Designing a minibinder against a DUF4375 domain-containing protein

The target is a DUF4375 domain-containing protein from a Paenibacillus species.

Target sequence: MELTLNKRKHLLLDYINMNLPSEARAIFEQHVQNDQAAIQVYWQWKGLTLEAYMLMINGIHPVSDAGYSLGKRWDSFVRYATKEKQEMREAYRISYEEKEHWPEEDRFLTEYCEHFIEEAHRHFLESEAEGA

Starting binder sequence: MSLNEIFQEIFELVERGELDKAAELLKEAAKLNPEFPDFFVPAPGKLANALSEVAENGDIEEVFEALFEFLDEAVRAAVRRIRQ

Predicted complex (target, then binder):
Amino acid sequence: MELTLNKRKHLLLDYINMNLPSEARAIFEQHVQNDQAAIQVYWQWKGLTLEAYMLMINGIHPVSDAGYSLGKRWDSFVRYATKEKQEMREAYRISYEEKEHWPEEDRFLTEYCEHFIEEAHRHFLESEAEGA
Amino acid sequence: MSLNEIFQEIFELVERGELDKAAELLKEAAKLNPEFPDFFVPAPGKLANALSEVAENGDIEEVFEALFEFLDEAVRAAVRRIRQ
């Protein structure tokens, strides 16, 4: 079976649709359709999560220079992914609350890394506030 | 260079059609993070080969397939390592 770029973009949107409650799916369909931006969000999200994992297995503390750097890029990613819109923040919140319906490996790694990412993000935010 | 920053540059190079540069950057990423690439070998090699083949044949859609497969394989490999 031959796959095309349109099929791959469609498969990515099918991933979102299959693994999200209908409320979140409706919001995403309204703001993010067959859009190259959705592919970038997926790529960034998994890339940042894999980086968090690598920092963890190397014993790097989230309150560190590497944790600051990860936290800064996570903050930028969240702004990009949500388009700074409350509806989009709500859609991602609903998705995260329903992550037991995600592909098992995605859910597992996300849960494994979530506290590290939260702490790294907080480190970035606190460092910026102190510098002000 | 962090792993995510390398992955973002690879994605941007692919979007610009600079596939040989993307393949070289992927090989460099493997050197910078040897433990990580080792546990999902052959994924980096397969992606680099696919990027080189597309540069010769011009089918960018196969590149995006390889990118998604690489990322999904990396997640599965990380999960397997945690569970060992």
């Amino acid at each position: 079976m031959e796959l095309t770029l349109n099929k791959r973009k469609h498969l990515l949107l099918d991933y979102i649709n299959m693994n999200l409650p209908s409320e979140a799916r409706a919001i995403f369909e309204q703001h993010v359709q067959n859009d190259q931006a959705a592919i970038q969000v997926y790529w960034q999200w998994k890339g940042l999560t894999l980086e968090a994992y690598m920092l963890m297995i190397n014993g790097i503390h989230p309150v560190s220079d590497a944790g600051y750097s990860l936290g800064k890029r996570w903050d930028s990613f969240v702004r990009y992914a949500t388009k700074e819109k409350q509806e989009m923040r709500e859609a991602y919140r609903i998705s995260y609350e329903e992550k037991e319906h995600w592909p098992e490996e995605d859910r597992f790694l996300t849960e494994y890394c979530e506290h590290f990412i939260e702490e790294a993000h907080r480190h970035f935010l606190e460092s910026e506030a102190e510098g002000a | 260079m962090s792993l995510n920053e390398i992955f973002q540059e690879i994605f941007e190079l692919v979007e610009r059609g600079e596939l040989d540069k993307a393949a070289e950057l992927l090989k460099e990423a493997a050197k910078l993070n040897p433990e990580f690439p080792d546990f999902f070998v052959p994924a980096p090699g397969k992606l680099a080969n696919a990027l080189s083949e597309v540069a010769e044949n011009g089918d960018i859609e196969e590149v995006f397939e390889a990118l998604f497969e690489f990322l999904d394989e990396a997640v599965r490999a990380a999960v397997r390592r945690i569970r060992q």

Every structure and binding outcome here is a computer prediction, and none has been measured.

1. What happens on changing the binder's serine 2 to proline, in the loop before helix 1? Result: Computed binding goes down. Ser2 hydrogen-bonds to target Glu51 and Arg73, whereas proline makes no lasting contact, and binder Asn4 also loses touch with target Gly47. Proline has neither a hydroxyl nor a backbone NH to offer this charged patch, which may explain the loss. The starting design remains the incumbent.

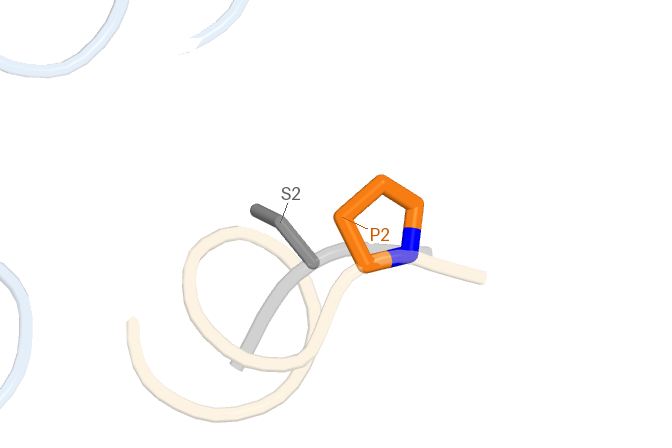
Serine 2 to proline, with the old binder overlaid on the new pose; close-ups show old side chains gray, new ones orange and target residues blue, though none is near enough here. Throughout, dashed lines are the polar contacts of just the one model drawn; only those that persist from model to model count as bonds in the text.

2. How does the binder fare with asparagine 4 to leucine in helix 1, plus isoleucine 82 to tryptophan in helix 5? Result: The mutant underperforms badly in silico and is dropped. The incumbent's Asn4 lies against target Gly47, Leu48 and Glu51, hydrogen-bonding to Glu51 and Arg73, while its Ile82 nestles among target Tyr53, Phe108 and Tyr112. The mutant cannot be placed reliably. Leucine removes a polar amide and tryptophan may crowd the aromatic cluster, but their effects cannot be separated.

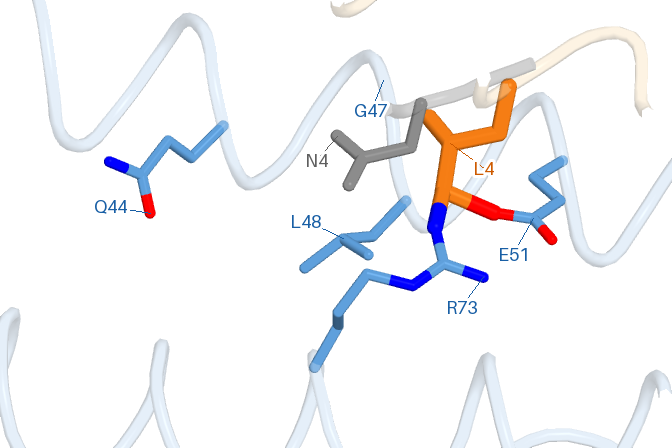
Asparagine 4 to leucine, with target Gln44, Gly47, Leu48, Glu51 and Arg73.

3. What follows from changing the binder's phenylalanine 64 to glutamate, in helix 5? Result: The modelled interface deteriorates, so the incumbent stays. Glutamate keeps the contact with target Leu5 and adds a salt bridge to target Lys9. However, binder Asn4 loses its hydrogen bonds to target Glu51 and Arg73, and binder Phe7 its backbone bond to target Trp43. Trading a hydrophobic ring for a charge may unsettle how helix 1 sits.

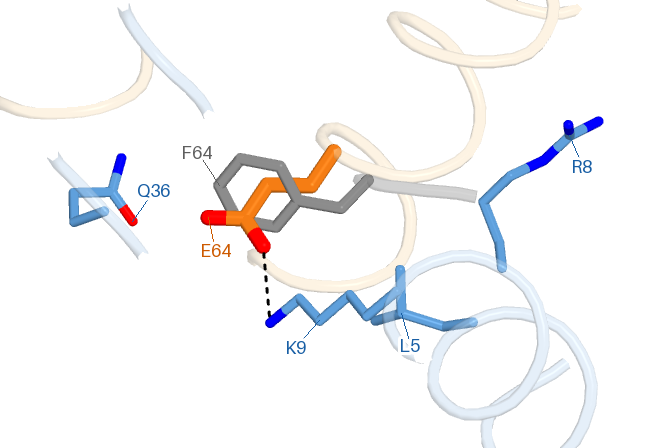
Phenylalanine 64 to glutamate, with target Leu5, Arg8, Lys9 and Gln36.

4. Next comes phenylalanine 7 to leucine, in the binder's helix 1: up, down or level? Result: Computed binding goes up, and this mutant becomes the incumbent. Either residue rests against target Trp43 and shares a backbone hydrogen bond with it, so the contacts do not explain the gain. A smaller hydrophobic side chain may simply fit better beside the bulky indole.

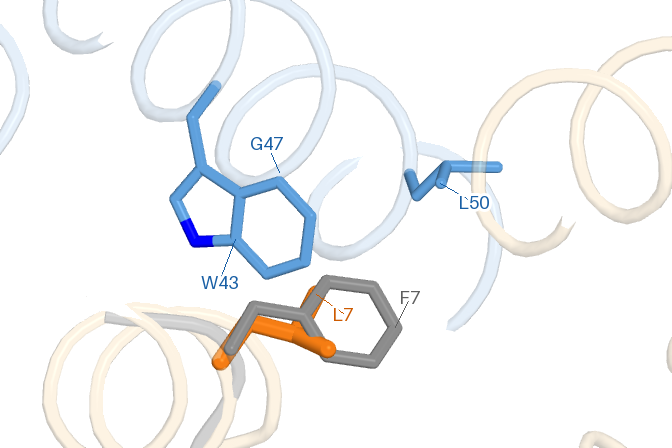
Phenylalanine 7 to leucine, with target Trp43, Gly47 and Leu50.

5. What about asparagine 4 to glutamine together with valine 75 to threonine, in binder helices 1 and 5? Result: The pair outperforms the incumbent in silico, and both replacements are carried forward. Gln4 preserves the packing of Asn4 and its hydrogen bonds to target Glu51 and Arg73. Thr75 gives up valine's contact with target Leu50, keeps Glu105 and Leu109, and hydrogen-bonds to Lys46. A hydroxyl on a valine-sized side chain plausibly suits this partly charged surface, but neither replacement can be credited alone.

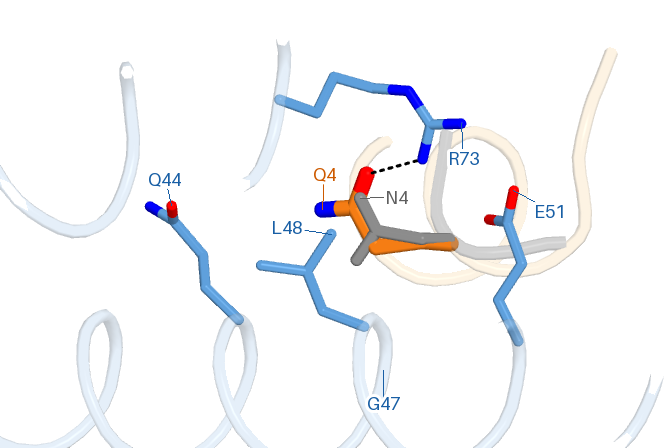
Asparagine 4 to glutamine, with target Gln44, Gly47, Leu48, Glu51 and Arg73.

6. What is the effect of phenylalanine 40 to leucine, in a binder loop? Result: Computed binding holds about level, and the incumbent stays. Neither side chain touches the target consistently, so there is probably little at the interface to gain or lose.

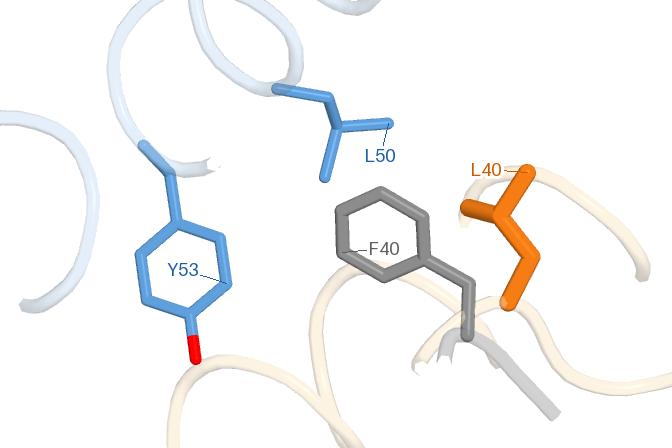
Phenylalanine 40 to leucine, with target Leu50 and Tyr53.

7. How does the binder respond to glutamate 35 to phenylalanine, in helix 3? Result: The modelled interface is about as good as before, and the replacement is not kept. Glutamate touches target Met54, and the ring reaches Asn58 as well. Elsewhere, binder Ile60 and Glu61 gain contacts with the start of the target chain, including a backbone hydrogen bond from Glu61 to Thr4. Additional contacts need not raise predicted binding.

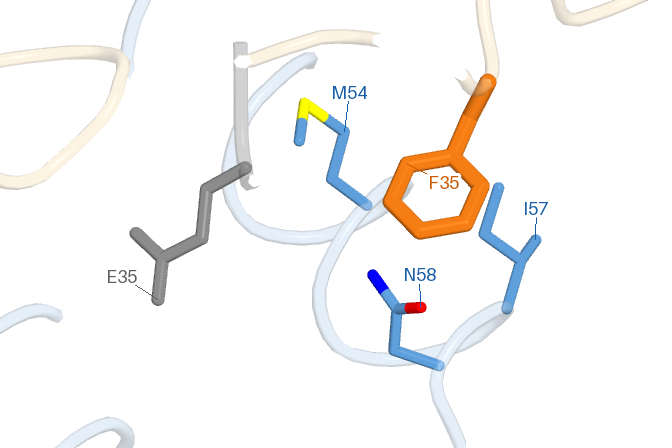
Glutamate 35 to phenylalanine, with the old binder overlaid on the new pose, beside target Met54, Ile57 and Asn58.

8. What do phenylalanine 11 to serine and glutamate 65 to asparagine, in binder helices 1 and 5, do together? Result: This mutant is expected to be a much weaker binder and is set aside. Phe11 spans target Ile39, Gln40 and Trp43, while serine reaches only Trp43. Glu65, although close to the like charge of target Glu2, hydrogen-bonds to the backbone of target Leu3 and Thr4; asparagine merely grazes target Arg8. Lost hydrophobic cover, lost hydrogen bonds or both could be responsible.

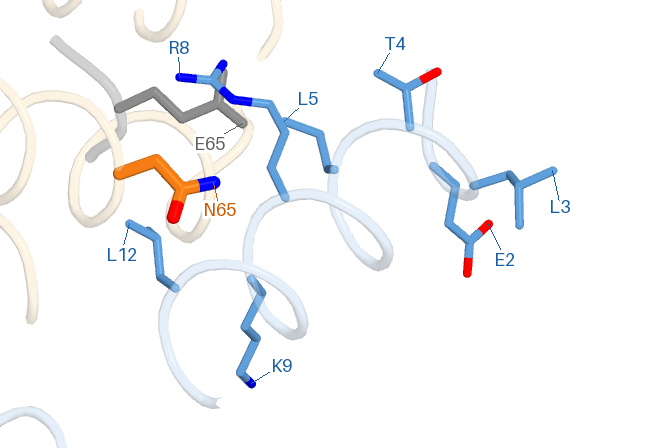
Glutamate 65 to asparagine, with target Glu2, Leu3, Thr4, Leu5, Arg8, Lys9 and Leu12.

9. Where does serine 2 to tyrosine, in the binder's opening loop, leave us? Result: The mutant roughly ties in silico and is not adopted. Tyrosine trades serine's hydrogen bonds for packing against target Glu51, Ala66, Ser69 and Arg73. Binder Glu5 gains a salt bridge to target Arg73, while binder Thr75 loses target Leu109. Packing may compensate for the missing bonds, something proline did not supply.

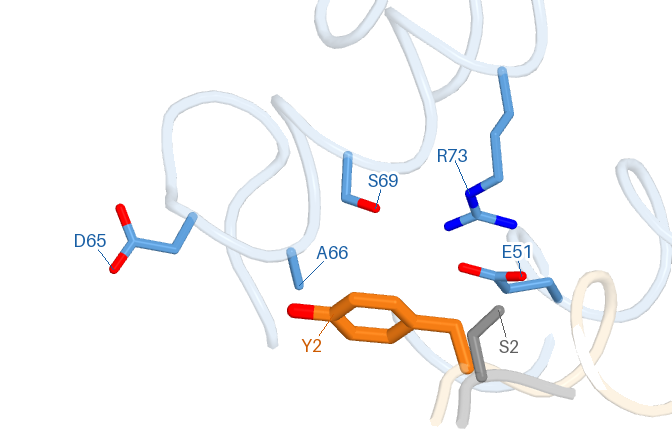
Serine 2 to tyrosine, with target Glu51, Asp65, Ala66, Ser69 and Arg73.

10. And glutamate 35 to aspartate, in the binder's helix 3? Result: Computed binding is essentially unchanged, so the incumbent stands. The shorter acid only brushes target Met54 and Asn58, and binder Glu5 again forms a salt bridge with target Arg73. With glutamate, aspartate and phenylalanine all faring alike, this position seems to contribute little.

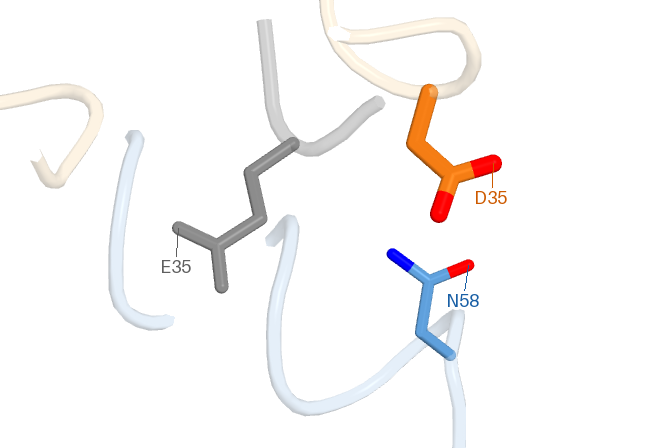
Glutamate 35 to aspartate, with the old binder overlaid on the new pose, beside target Asn58.

11. What comes of phenylalanine 11 to valine, in the binder's helix 1? Result: The modelled interface deteriorates sharply, and Phe11 stays. Its ring covers target Ile39, Gln40 and Trp43, whereas the valine mutant has no dependable docking position. Valine is hydrophobic too, so reach and shape probably matter, and its branching may also suit the helix less well. This agrees with the serine mutant, and here position 11 is the only change.

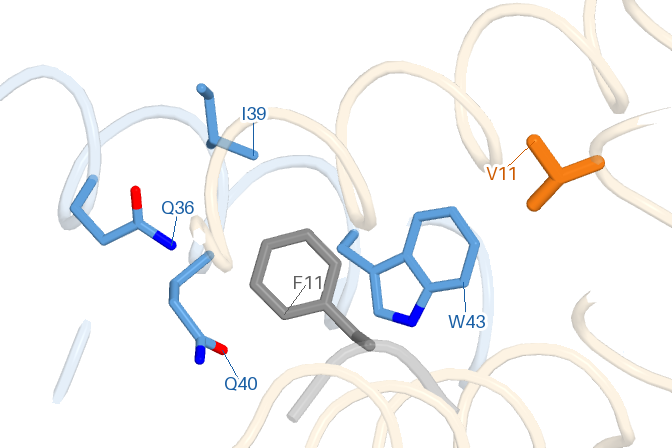
Phenylalanine 11 to valine, overlaid on the earlier design's pose, with target Gln36, Ile39, Gln40 and Trp43.

12. How does glutamine 4 to tryptophan work out alongside alanine 78 to isoleucine, in binder helices 1 and 5? Result: Computed binding goes down steeply, and neither is kept. Trp4 lies against target Gly47, Leu48, Glu51 and Arg73 but loses glutamine's hydrogen bonds. Ile78 adds target Leu50 to alanine's contact with Tyr53, perhaps crowding the site. Both mutants lacking an amide at position 4 fare poorly, which is suggestive, but each carries a second replacement.

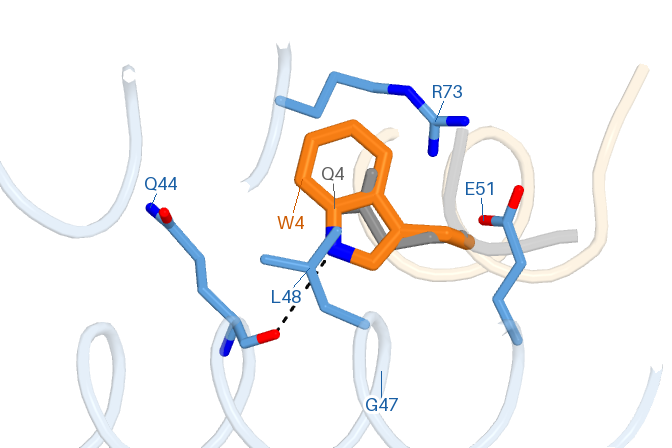
Glutamine 4 to tryptophan, with target Gln44, Gly47, Leu48, Glu51 and Arg73.

13. What if the replacement is phenylalanine 68 to tryptophan, in the binder's helix 5? Result: A far weaker binder is expected, so the incumbent is retained. Phe68 sits among target Arg8, Ile39, Tyr42 and Trp43; with tryptophan, no trustworthy arrangement of the complex emerges. The pocket probably accommodates a phenyl ring but not the larger indole.

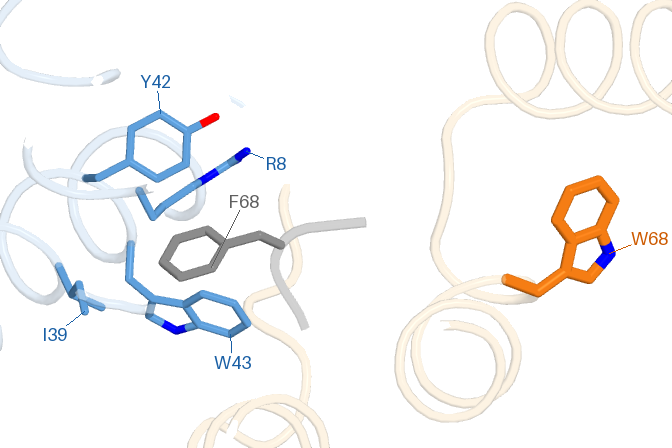
Phenylalanine 68 to tryptophan, overlaid on the earlier design's pose, with target Arg8, Ile39, Tyr42 and Trp43.

14. What happens with glutamate 5 to valine and glutamate 15 to leucine, both in the binder's helix 1? Result: The mutant performs about the same in silico and is not carried forward. Val5 still touches target Arg73. Leu15 still touches target Gln36, though without glutamate's hydrogen bond, and binder Ser2 loses its bond to target Glu51. These polar interactions appear dispensable, unless the replacements offset each other.

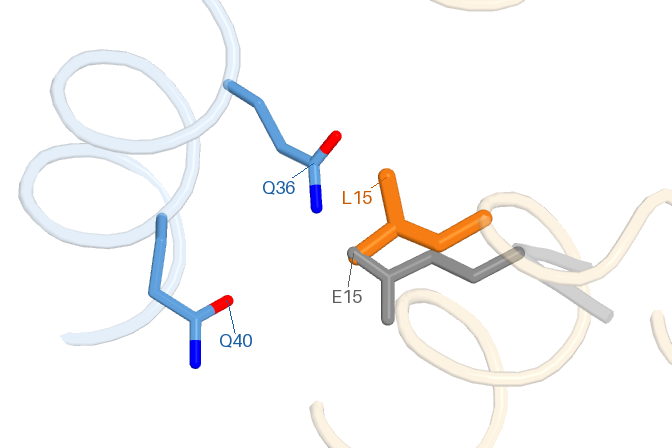
Glutamate 15 to leucine, with target Gln36 and Gln40.

15. How does valine 63 to alanine, in the binder's helix 5, compare? Result: The modelled interface improves, making this mutant the incumbent. Neither residue has a persistent target contact, and binder Thr75 even loses target Leu109, so the contacts leave the gain unexplained. Alanine favors helices more than valine does and might steady helix 5.

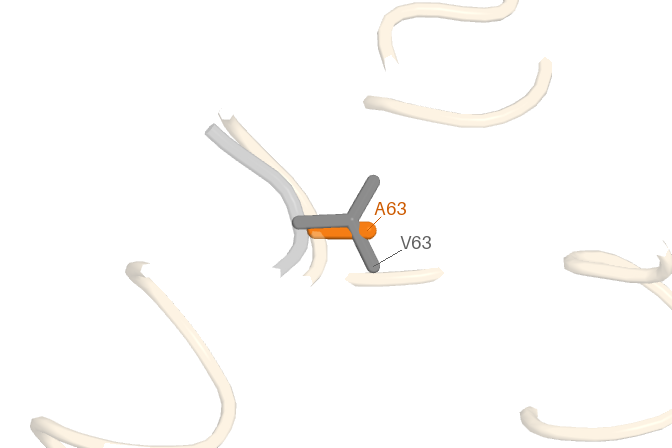
Valine 63 to alanine, with no target residue near enough to draw.

16. What does glutamate 12 to proline do in the binder's helix 1? Result: The mutant underperforms in silico, and Glu12 is retained. Glutamate only skims target Gln40, and proline makes no regular contact. Binder Phe40 gains target Met54, while binder Phe39 loses target Leu50. With so little direct contact at stake, the likelier cause is proline distorting the helix right beside binder Phe11.

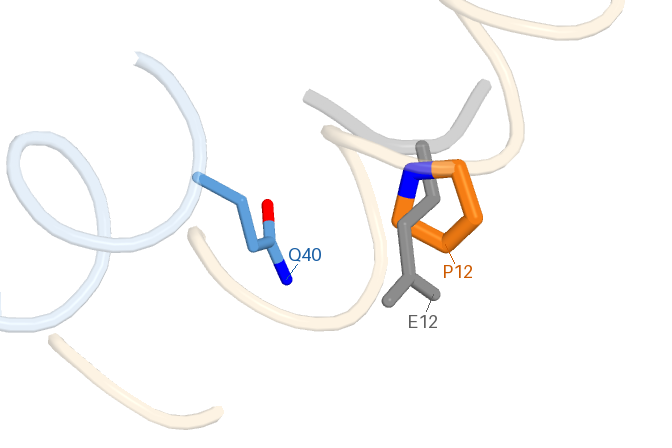
Glutamate 12 to proline, with target Gln40.

The best design overall is mutant 15, which combines asparagine 4 to glutamine, phenylalanine 7 to leucine, valine 63 to alanine and valine 75 to threonine. It is expected to be a much stronger binder than the starting design, and its interface is predicted with confidence.

Final binder sequence: MSLQEILQEIFELVERGELDKAAELLKEAAKLNPEFPDFFVPAPGKLANALSEVAENGDIEEAFEALFEFLDEATRAAVRRIRQ

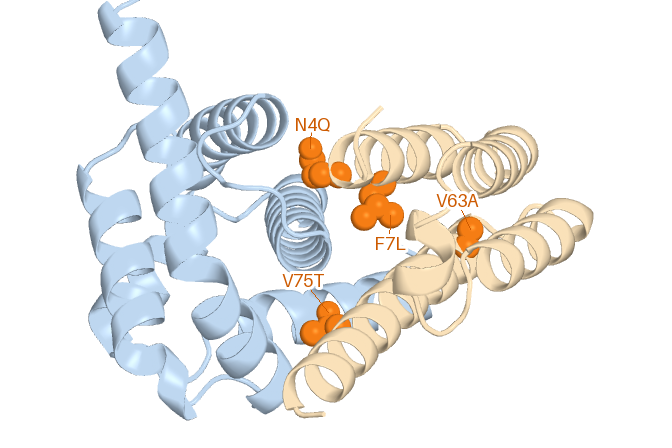
The whole final complex, with the target pale blue, the binder pale orange and side chains that differ from the start as orange spheres.

What does this target want? The predictions favor a hydrophobic face on binder helices 1 and 5 around target Trp43, with leucine at 7 and phenylalanine at 11 and 68, supported by Leu67 and Leu71. Binder Phe64 covers target Leu5, and binder Ala78, Val79 and Ile82 meet the patch formed by target Tyr53, Phe108, Leu109 and Tyr112.

At the charged sites, they favor an amide at binder position 4 for target Glu51 and Arg73, and threonine at 75 for target Lys46, though the evidence comes from paired replacements. Away from the interface, alanine is preferred to valine at binder position 63, while positions 35 and 40 tolerate the changes tried.

The predictions argue against shrinking binder Phe11, enlarging Phe68, putting glutamate at 64 or introducing proline at 2 or 12. Less certainly, they also discourage leucine or tryptophan at 4 and added bulk at 78 or 82.